Student: The target is an archaeal SIS domain-containing protein, and the binder is a nanobody, with each chain numbered sequentially.

Target: MGKALVATLGAGRGTWGHVARLIATEEWDSILLVSNEWAKEKFAPAKGVEWILLNNRAGFDIIKDTIKEKLPKGEIAISMASGAGKEHMALIAALNETKRTYTIVTLTKNGIKYY

Starting nanobody: EVQLVESGGGVVQPGGSLRLSCAASGFIFSDLILYWYRQAAGIERELIASIWDGGFKVYVDSVKGRFTISRDNSENTMYLQMNSLRAEDTGLYYCAAIPVKGDDRNIYWGQGTLVTVSS

Predicted complex (target, then binder):
């Protein structure tokens, strides 16, 4: 089993380049984007991705439980550079409740780093 | 008002080259995510390349090594340099833009420029 990316992708398009670069630059066995229908129609990743599509009224527990159901197998790297606090917290809660370990992947001046 | 205008399409032999341009007006150009799509007859538009507001470039596998996307913020123009063209590259080429700032959540499209690769 290889490495999976789980990333939030929100309405702030200024953060989309960060996510797009993570997707394009690293080798991923699978990519899960926690996002919405509007972003799915416009983001246009160059690689195949799986989507969680939330409406803007989704409650915390719904977001968390949906993420739990779709978490990929294997090692998980997460990015929360895009999106809002509610889905960020829901992602962390889903990982905690399923006892999944993860690393944080981010883009830095010195390239992509894992923590 | 906002506008994207493609140019540079034409007829070319296999192995040849073309350079497409997309001139943008009515935008803060440096704040745009910019895309090239193409549409062959009977097929949905497909992404072929993107260039982001920070200059990072993304390509689909079918064009890597043959096509180069670039932007010139001083000329408000995006380019697509297409080399080693093949018959399957034939299609209508569109530029698209998304502003990264402000409340404008639209995607904007040009009208397209036709590329025909044939002997």
């Amino acid at each position: 089993m290889g490495k999976a990316l789980v990333a939030t992708l929100g309405a702030g398009r200024g953060t989309w380049g960060h996510v797009a670069r993570l997707i394009a630059t690293e080798e991923w066995d699978s990519i899960l984007l926690v996002s919405n229908e509007w972003a799915k129609e416009k983001f246009a990743p160059a690689k195949g991705v799986e989507w969680i599509l939330l409406n803007n009224r989704a409650g915390f527990d719904i977001i968390k439980d949906t993420i739990k159901e779709k978490l990929p197998k294997g090692e998980i790297a997460i990015s929360m550079a895009s999106g809002a606090g509610k889905e960020h917290m829901a992602l962390i809660a889903a990982l905690n409740e399923t006892k999944r370990t993860y690393t944080i992947v981010t883009l830095t001046k010195n390239g992509i780093k894992y923590y | 008002e906002v506008q994207l205008v493609e140019s540079g399409g034409g007829v070319v032999q296999p192995g040849g080259s073309l350079r497409l341009s997309c001139a943008a007006s009515g935008f803060i150009f440096s704040d745009l995510i910019l895309y090239w799509y193409r549409q062959a007859a009977g097929i949905e538009r497909e992404l072929i390349a993107s260039i982001w507001d920070g200059g990072f470039k993304v390509y689909v596998d079918s064009v890597k090594g043959r096509f180069t996307i670039s932007r010139d913020n001083s000329e408000n123009t995006m380019y697509l340099q297409m080399n080693s063209l093949r018959a399957e590259d034939t299609g209508l080429y569109y530029c698209a833009a998304i502003p990264v700032k402000g409340d404008d959540r639209n995607i904007y499209w040009g009208q397209g420029t036709l590329v025909t690769v044939s002997s």

Where do they meet?

Tutor: The target's site has a helical stretch with R13, G14, W16, G17, A20, R21 and A24, another with W38 and K42, and a loop from F43 to A46. The nanobody faces it mainly with its three binding loops, the CDRs. Every structure and outcome here is predicted, and nothing is measured.

Student: Does F56I make the starting design a better or a worse binder?

Tutor: A far worse one, by prediction. In CDR2, F56 lies against the target's R21 and A24, and with isoleucine the complex has no reliable pose. A flat ring probably covers that helix surface better than a branched chain. The start remains the running best.

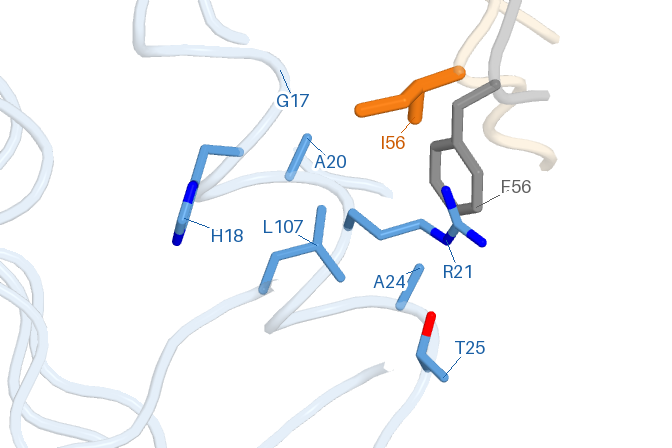
F56I near the target's A20, R21 and A24, with the old side chain gray, the new one orange and target residues blue. These views use one predicted model apiece and draw its polar contacts as dashes; the text goes by what most predictions agree on, which may be fewer bonds.

Student: Before I order W52Y, does it hurt binding?

Tutor: No, it is predicted to help, and this design becomes the running best. At this CDR2 position, tyrosine keeps tryptophan's contacts with the target's W16, G17 and A20, though not F43. The binder's F56 also gains the target's A20, and its I98 gains R13. The smaller ring may let the surrounding interface settle closer.

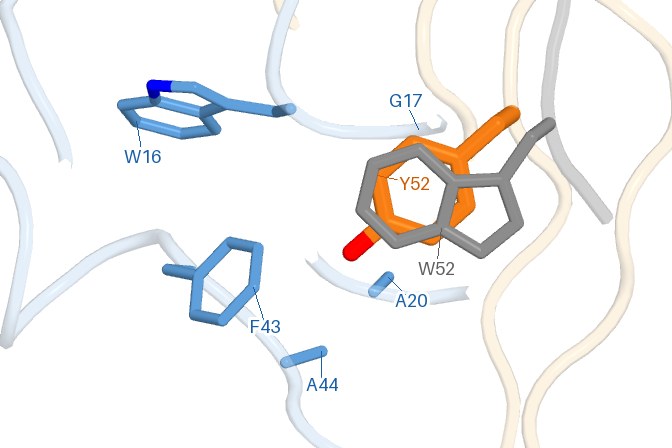
W52Y beside the target's W16, G17, A20 and F43.

Student: Pick the word for binding with Y52R: stronger or weaker?

Tutor: Much weaker, as modelled. Tyrosine rests on the target's W16, G17 and A20, whereas the arginine design cannot be placed with confidence. This largely nonpolar patch probably suits a flexible, charged chain poorly.

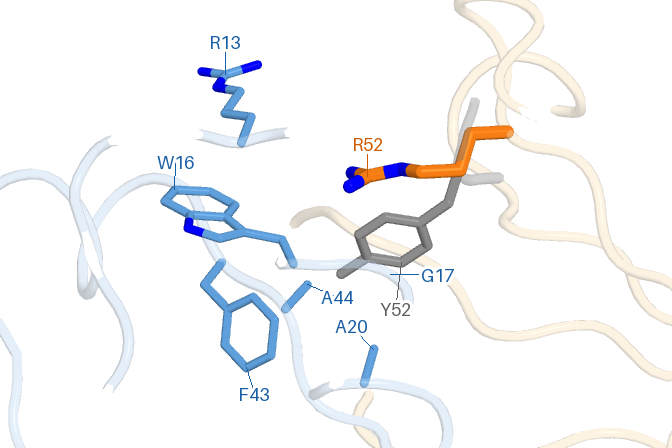
Y52R with the target's R13, W16, G17 and A20.

Student: Which way does Y35D shift affinity?

Tutor: Downward; predicted affinity drops steeply. In CDR1, Y35 hydrogen-bonds to the backbone of the target's K42, and aspartate gives no dependable pose. It is probably too short to reach that backbone, and its charge would be costly to bury.

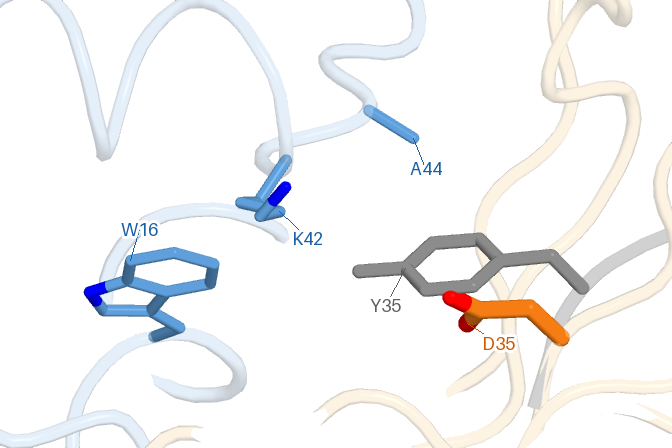
Y35D near the target's W16, K42 and A44.

Student: Suppose I98E is present. Is this a poorer binder?

Tutor: Yes, a far poorer one is expected. In CDR3, I98 sits against the target's R13 and K42. Glutamate might seem a natural partner for them, yet no convincing pose emerges. I infer that this position needs nonpolar contact with the carbon portions of those long side chains.

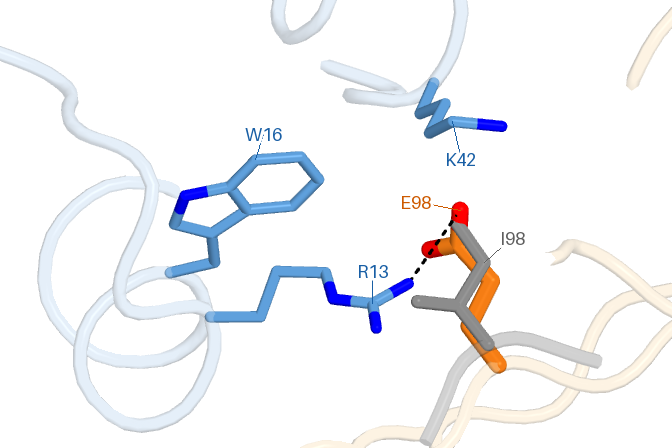
I98E among the target's R13, W16 and K42.

Student: Could you assess whether Y35E gives a better or a worse binder?

Tutor: A much worse one, computationally. Tyrosine's hydrogen bond to the target's K42 backbone goes, and glutamate only grazes the target's A44. Being longer than aspartate apparently does not replace the ring's reach or its hydroxyl donor.

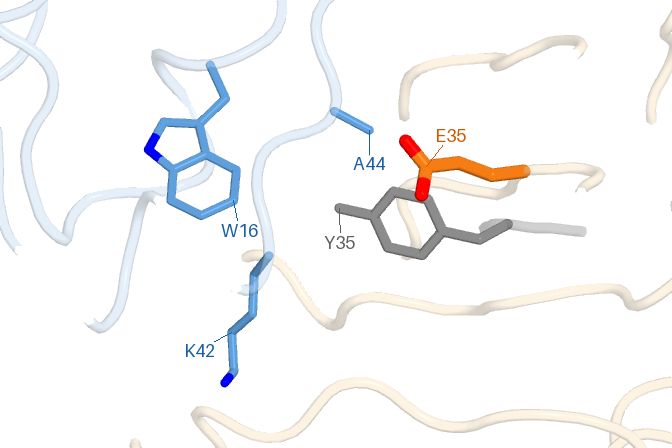
Y35E beside the target's W16, K42 and A44.

Student: Does S50R+R105S+I107L hurt binding?

Tutor: Yes, predicted binding suffers. In CDR2, S50 hardly meets the target's A44, while R50 hydrogen-bonds to the backbone of F43 and A44. In CDR3, S105 keeps the backbone hydrogen bond to the target's W38 but loses arginine's packing there, and L107 still meets the target's K42. Elsewhere, the binder's V100 gains the target's G14, but its L47 loses A44 and its I98 loses K42. Lost packing may outweigh the new bonds, though no single mutation can be blamed.

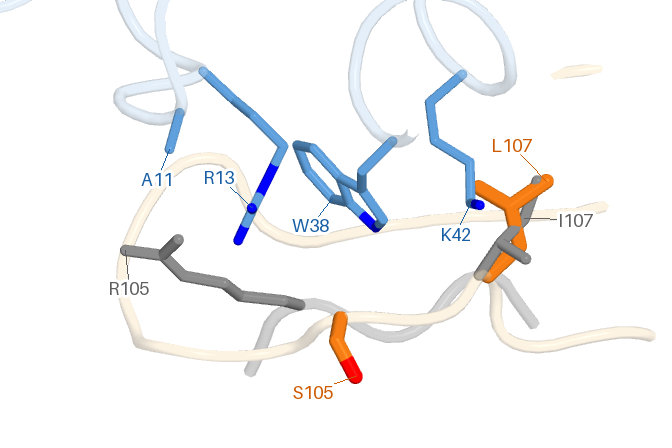
R105S+I107L with the target's R13, W38 and K42.

Student: Is binding stronger or weaker with V100D?

Tutor: Far weaker, by prediction. Like valine, aspartate at this CDR3 position touches the target's R13, and its backbone adds a hydrogen bond to that of G14. Meanwhile, the binder's I33 trades the target's W16 for R13. The contacts alone do not explain so large a drop; partly burying a charge may contribute.

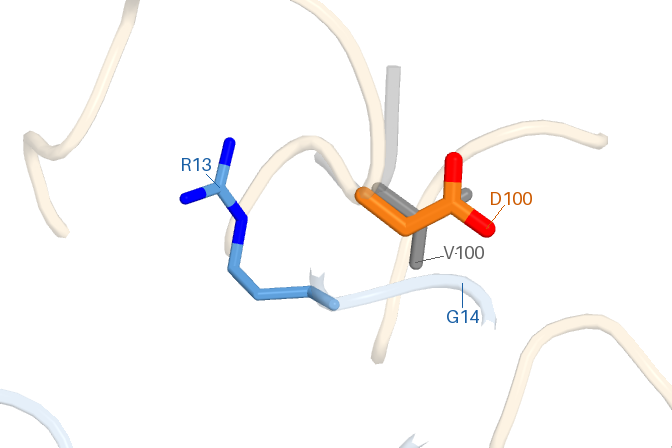
V100D beside the target's R13 and G14.

Student: Predict the direction of affinity for Y52F+V58I+G102D.

Tutor: Downward, with a large drop expected. F52 keeps the target's W16, G17 and A20 and adds F43, but lacks tyrosine's hydroxyl. In CDR2, V58 rests on the target's A46, whereas I58 merely brushes A20 and A44. In CDR3, D102 only skims the target's R13, as glycine does. Losing glycine's flexibility might strain that loop, but the mutations' effects cannot be separated.

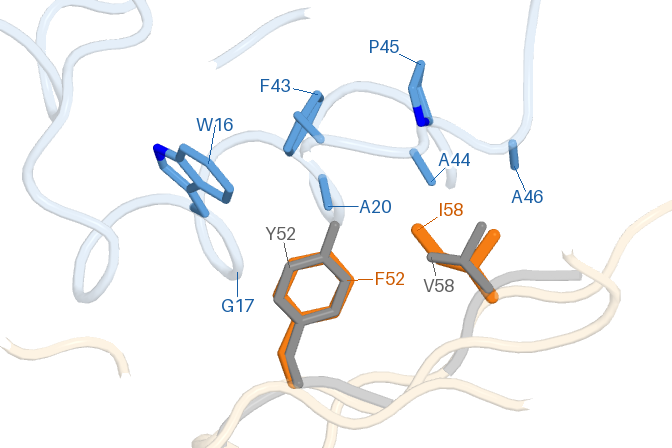
Y52F+V58I near the target's W16, A20, F43, A44 and A46.

Student: Would V100K make a poorer binder?

Tutor: Yes, much poorer in the prediction. Lysine retains valine's contact with the target's R13 and adds packing and a backbone hydrogen bond with G14, while the binder's I33 also reaches R13. Those gains do not account for the result. Since both charges fare badly, a small nonpolar side chain seems preferred.

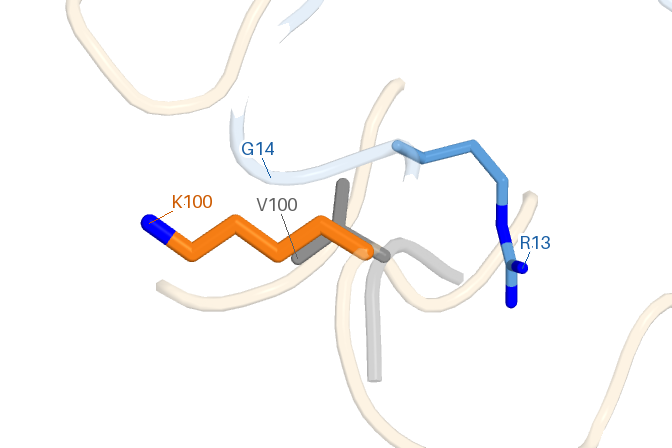
V100K with the target's R13 and G14.

Student: Is the F56Y design a better or a worse binder?

Tutor: A worse one, as computed. Both rings lie against the target's A20, R21 and A24, so the contacts leave this unexplained. Perhaps the added hydroxyl gives up water without finding a partner.

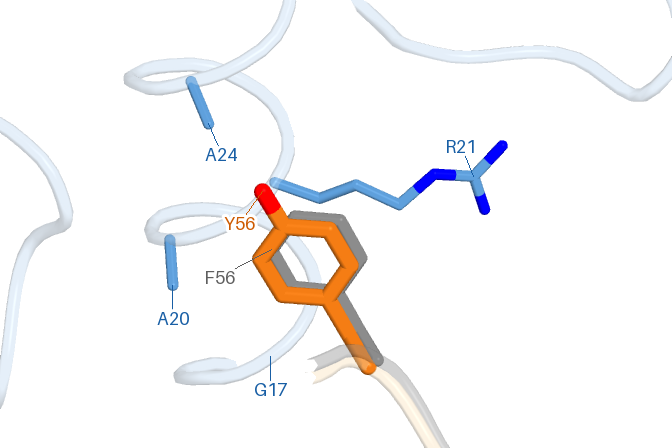
F56Y beside the target's A20, R21 and A24.

Student: Before Y52V goes on my order sheet, does it hurt binding?

Tutor: Yes, modelled binding suffers badly, and no trustworthy pose remains. Valine is nonpolar, but probably too short to cover the target's W16, G17 and A20 as tyrosine does.

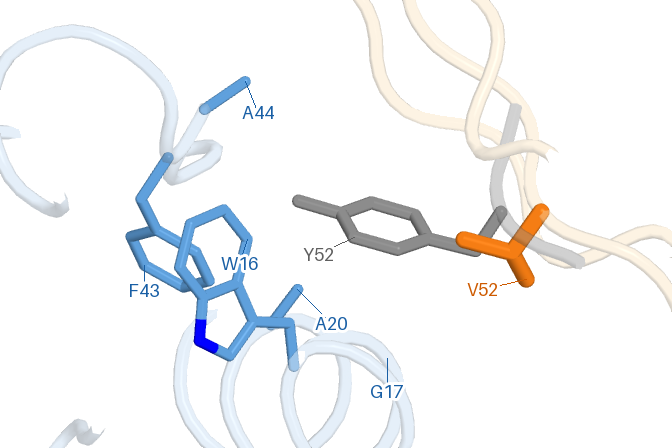
Y52V laid onto the earlier design's pose, near the target's W16, G17 and A20.

Student: Stronger or weaker for F56Q+V100Q+R105Q?

Tutor: Much weaker is the prediction. In the running best, F56 covers the target's A20, R21 and A24, and V100 meets its R13. The binder's R105 lies on the target's W38 and bonds to it through backbone, though close to the like charge of R13. With the glutamines, placement becomes uncertain. Any relief of repulsion seems too small to offset the combined changes.

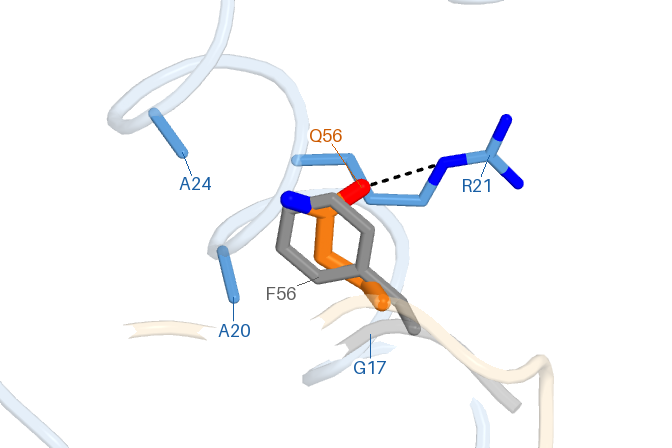
F56Q near the target's A20, R21 and A24.

Student: Where does F56P+Y59R+I98R send affinity?

Tutor: Sharply downward, by prediction, with no credible pose. Proline removes the ring facing the target's A20, R21 and A24, and R98 would bring positive charge beside the target's R13 and K42. Y59, in CDR2, has only glancing contact with the target's A46 beforehand. Lost packing and repulsion are both plausible, but neither is isolated.

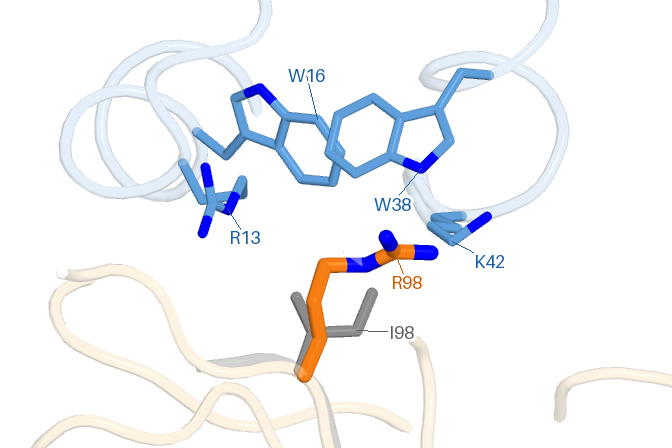
I98R laid onto the earlier design's pose, among the target's R13, W16, W38 and K42.

Student: Suppose V100Q stands alone. Is the binder poorer?

Tutor: Yes, it is predicted to be poorer, though less severely than with aspartate or lysine. Valine's packing against the target's R13 gives way to faint contact with R13 and G14. That again suggests a compact nonpolar residue fits best.

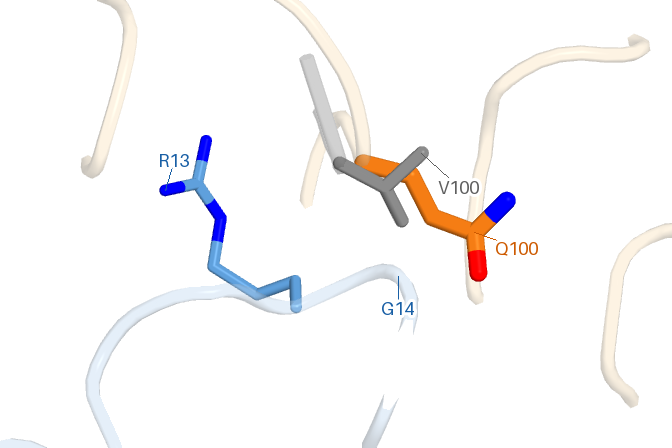
V100Q beside the target's R13 and G14.

Student: Could you judge Y52A: a better or a worse binder?

Tutor: Far worse, as modelled, and without a reliable pose. A methyl group presumably leaves the target's W16, G17 and A20 uncovered. Together with arginine and valine, this points to a need for an aromatic ring.

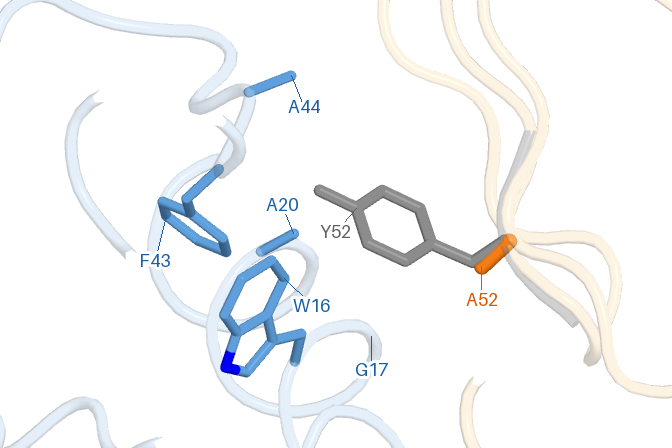
Y52A laid onto the earlier design's pose, beside the target's W16, G17 and A20.

Student: Does I33Y+F56D+V100E harm binding?

Tutor: Yes, predicted binding suffers greatly, and the nanobody has no clear placement. I33, in CDR1, ordinarily touches the target's W16, while F56 meets its A20, R21 and A24, and V100 its R13. The acids replace nonpolar packing and tyrosine may crowd its neighbors, but their individual shares are unknown.

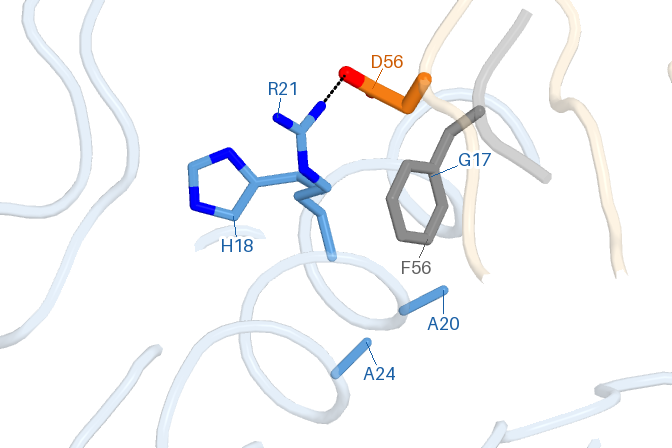
F56D with the target's A20, R21 and A24.

Student: Which word fits binding with I98L, stronger or weaker?

Tutor: Stronger, by prediction, so I98L joins W52Y in the running best. Leucine keeps isoleucine's contacts with the target's R13 and K42 and also reaches W16. Branching farther from the backbone probably brings the same nonpolar bulk closer to that ring.

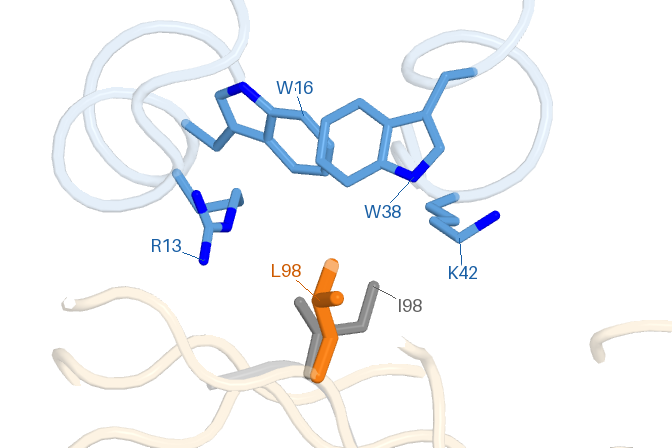
I98L among the target's R13, W16, W38 and K42.

Student: In which direction does G54N+K57A+I107M shift affinity?

Tutor: Upward; predicted affinity rises, and this becomes the running best. In CDR2, G54 has no consistent target contact, whereas N54 rests against the target's G17 and hydrogen-bonds to its backbone. Binder position 57 makes no lasting contact either way. M107 keeps isoleucine's contact with the target's K42, and the binder's R105 loses its backbone hydrogen bond to W38. Asparagine is a plausible contributor, since the target's glycine leaves backbone accessible, but the gain belongs to the combination.

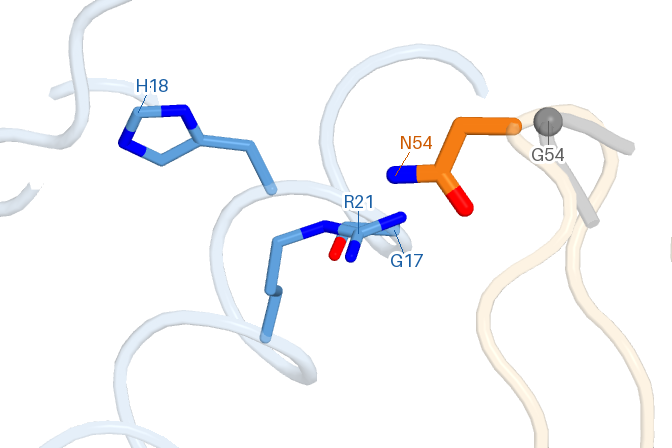
G54N near the target's G17, H18 and R21.

Student: Which design is best overall?

Tutor: The one carrying W52Y+G54N+K57A+I98L+I107M. It is predicted to bind far better than the start, with a confidently modelled interface.

Its sequence is: EVQLVESGGGVVQPGGSLRLSCAASGFIFSDLILYWYRQAAGIERELIASIYDNGFAVYVDSVKGRFTISRDNSENTMYLQMNSLRAEDTGLYYCAALPVKGDDRNMYWGQGTLVTVSS

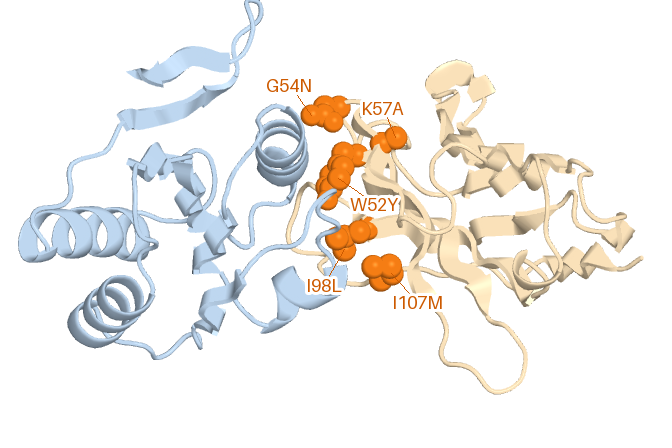
The whole final complex, with the target pale blue, the binder pale orange and side chains that differ from the start as orange spheres.

Student: What does this target want from a binder?

Tutor: The predictions favor aromatic rings against the target's helix: Y52 over W16, G17 and A20, and F56 over A20, R21 and A24. In the final design, Y52 also touches the target's F43 and hydrogen-bonds to the A44 backbone. Tyrosine is preferred to tryptophan at binder position 52, and phenylalanine to tyrosine at 56.

In CDR3, they favor nonpolar side chains, with L98 against the target's R13, W16 and K42, and V100 against its R13 and G14. The binder's P99, G102 and D104 hold R13 through backbone hydrogen bonds, while its R105 and M107 cover the target's W38 and K42. Neutral polar groups reach the target's backbone, Y35 at K42 and N54 at G17, although N54 and M107 are supported only as part of a combination.

The predictions argue against giving up the rings at binder positions 52 and 56, placing acids at 35 or 98, and putting a charge or glutamine at 100. Although the site carries positive charges, they favor close packing and backbone hydrogen bonds over simply adding the opposite charge.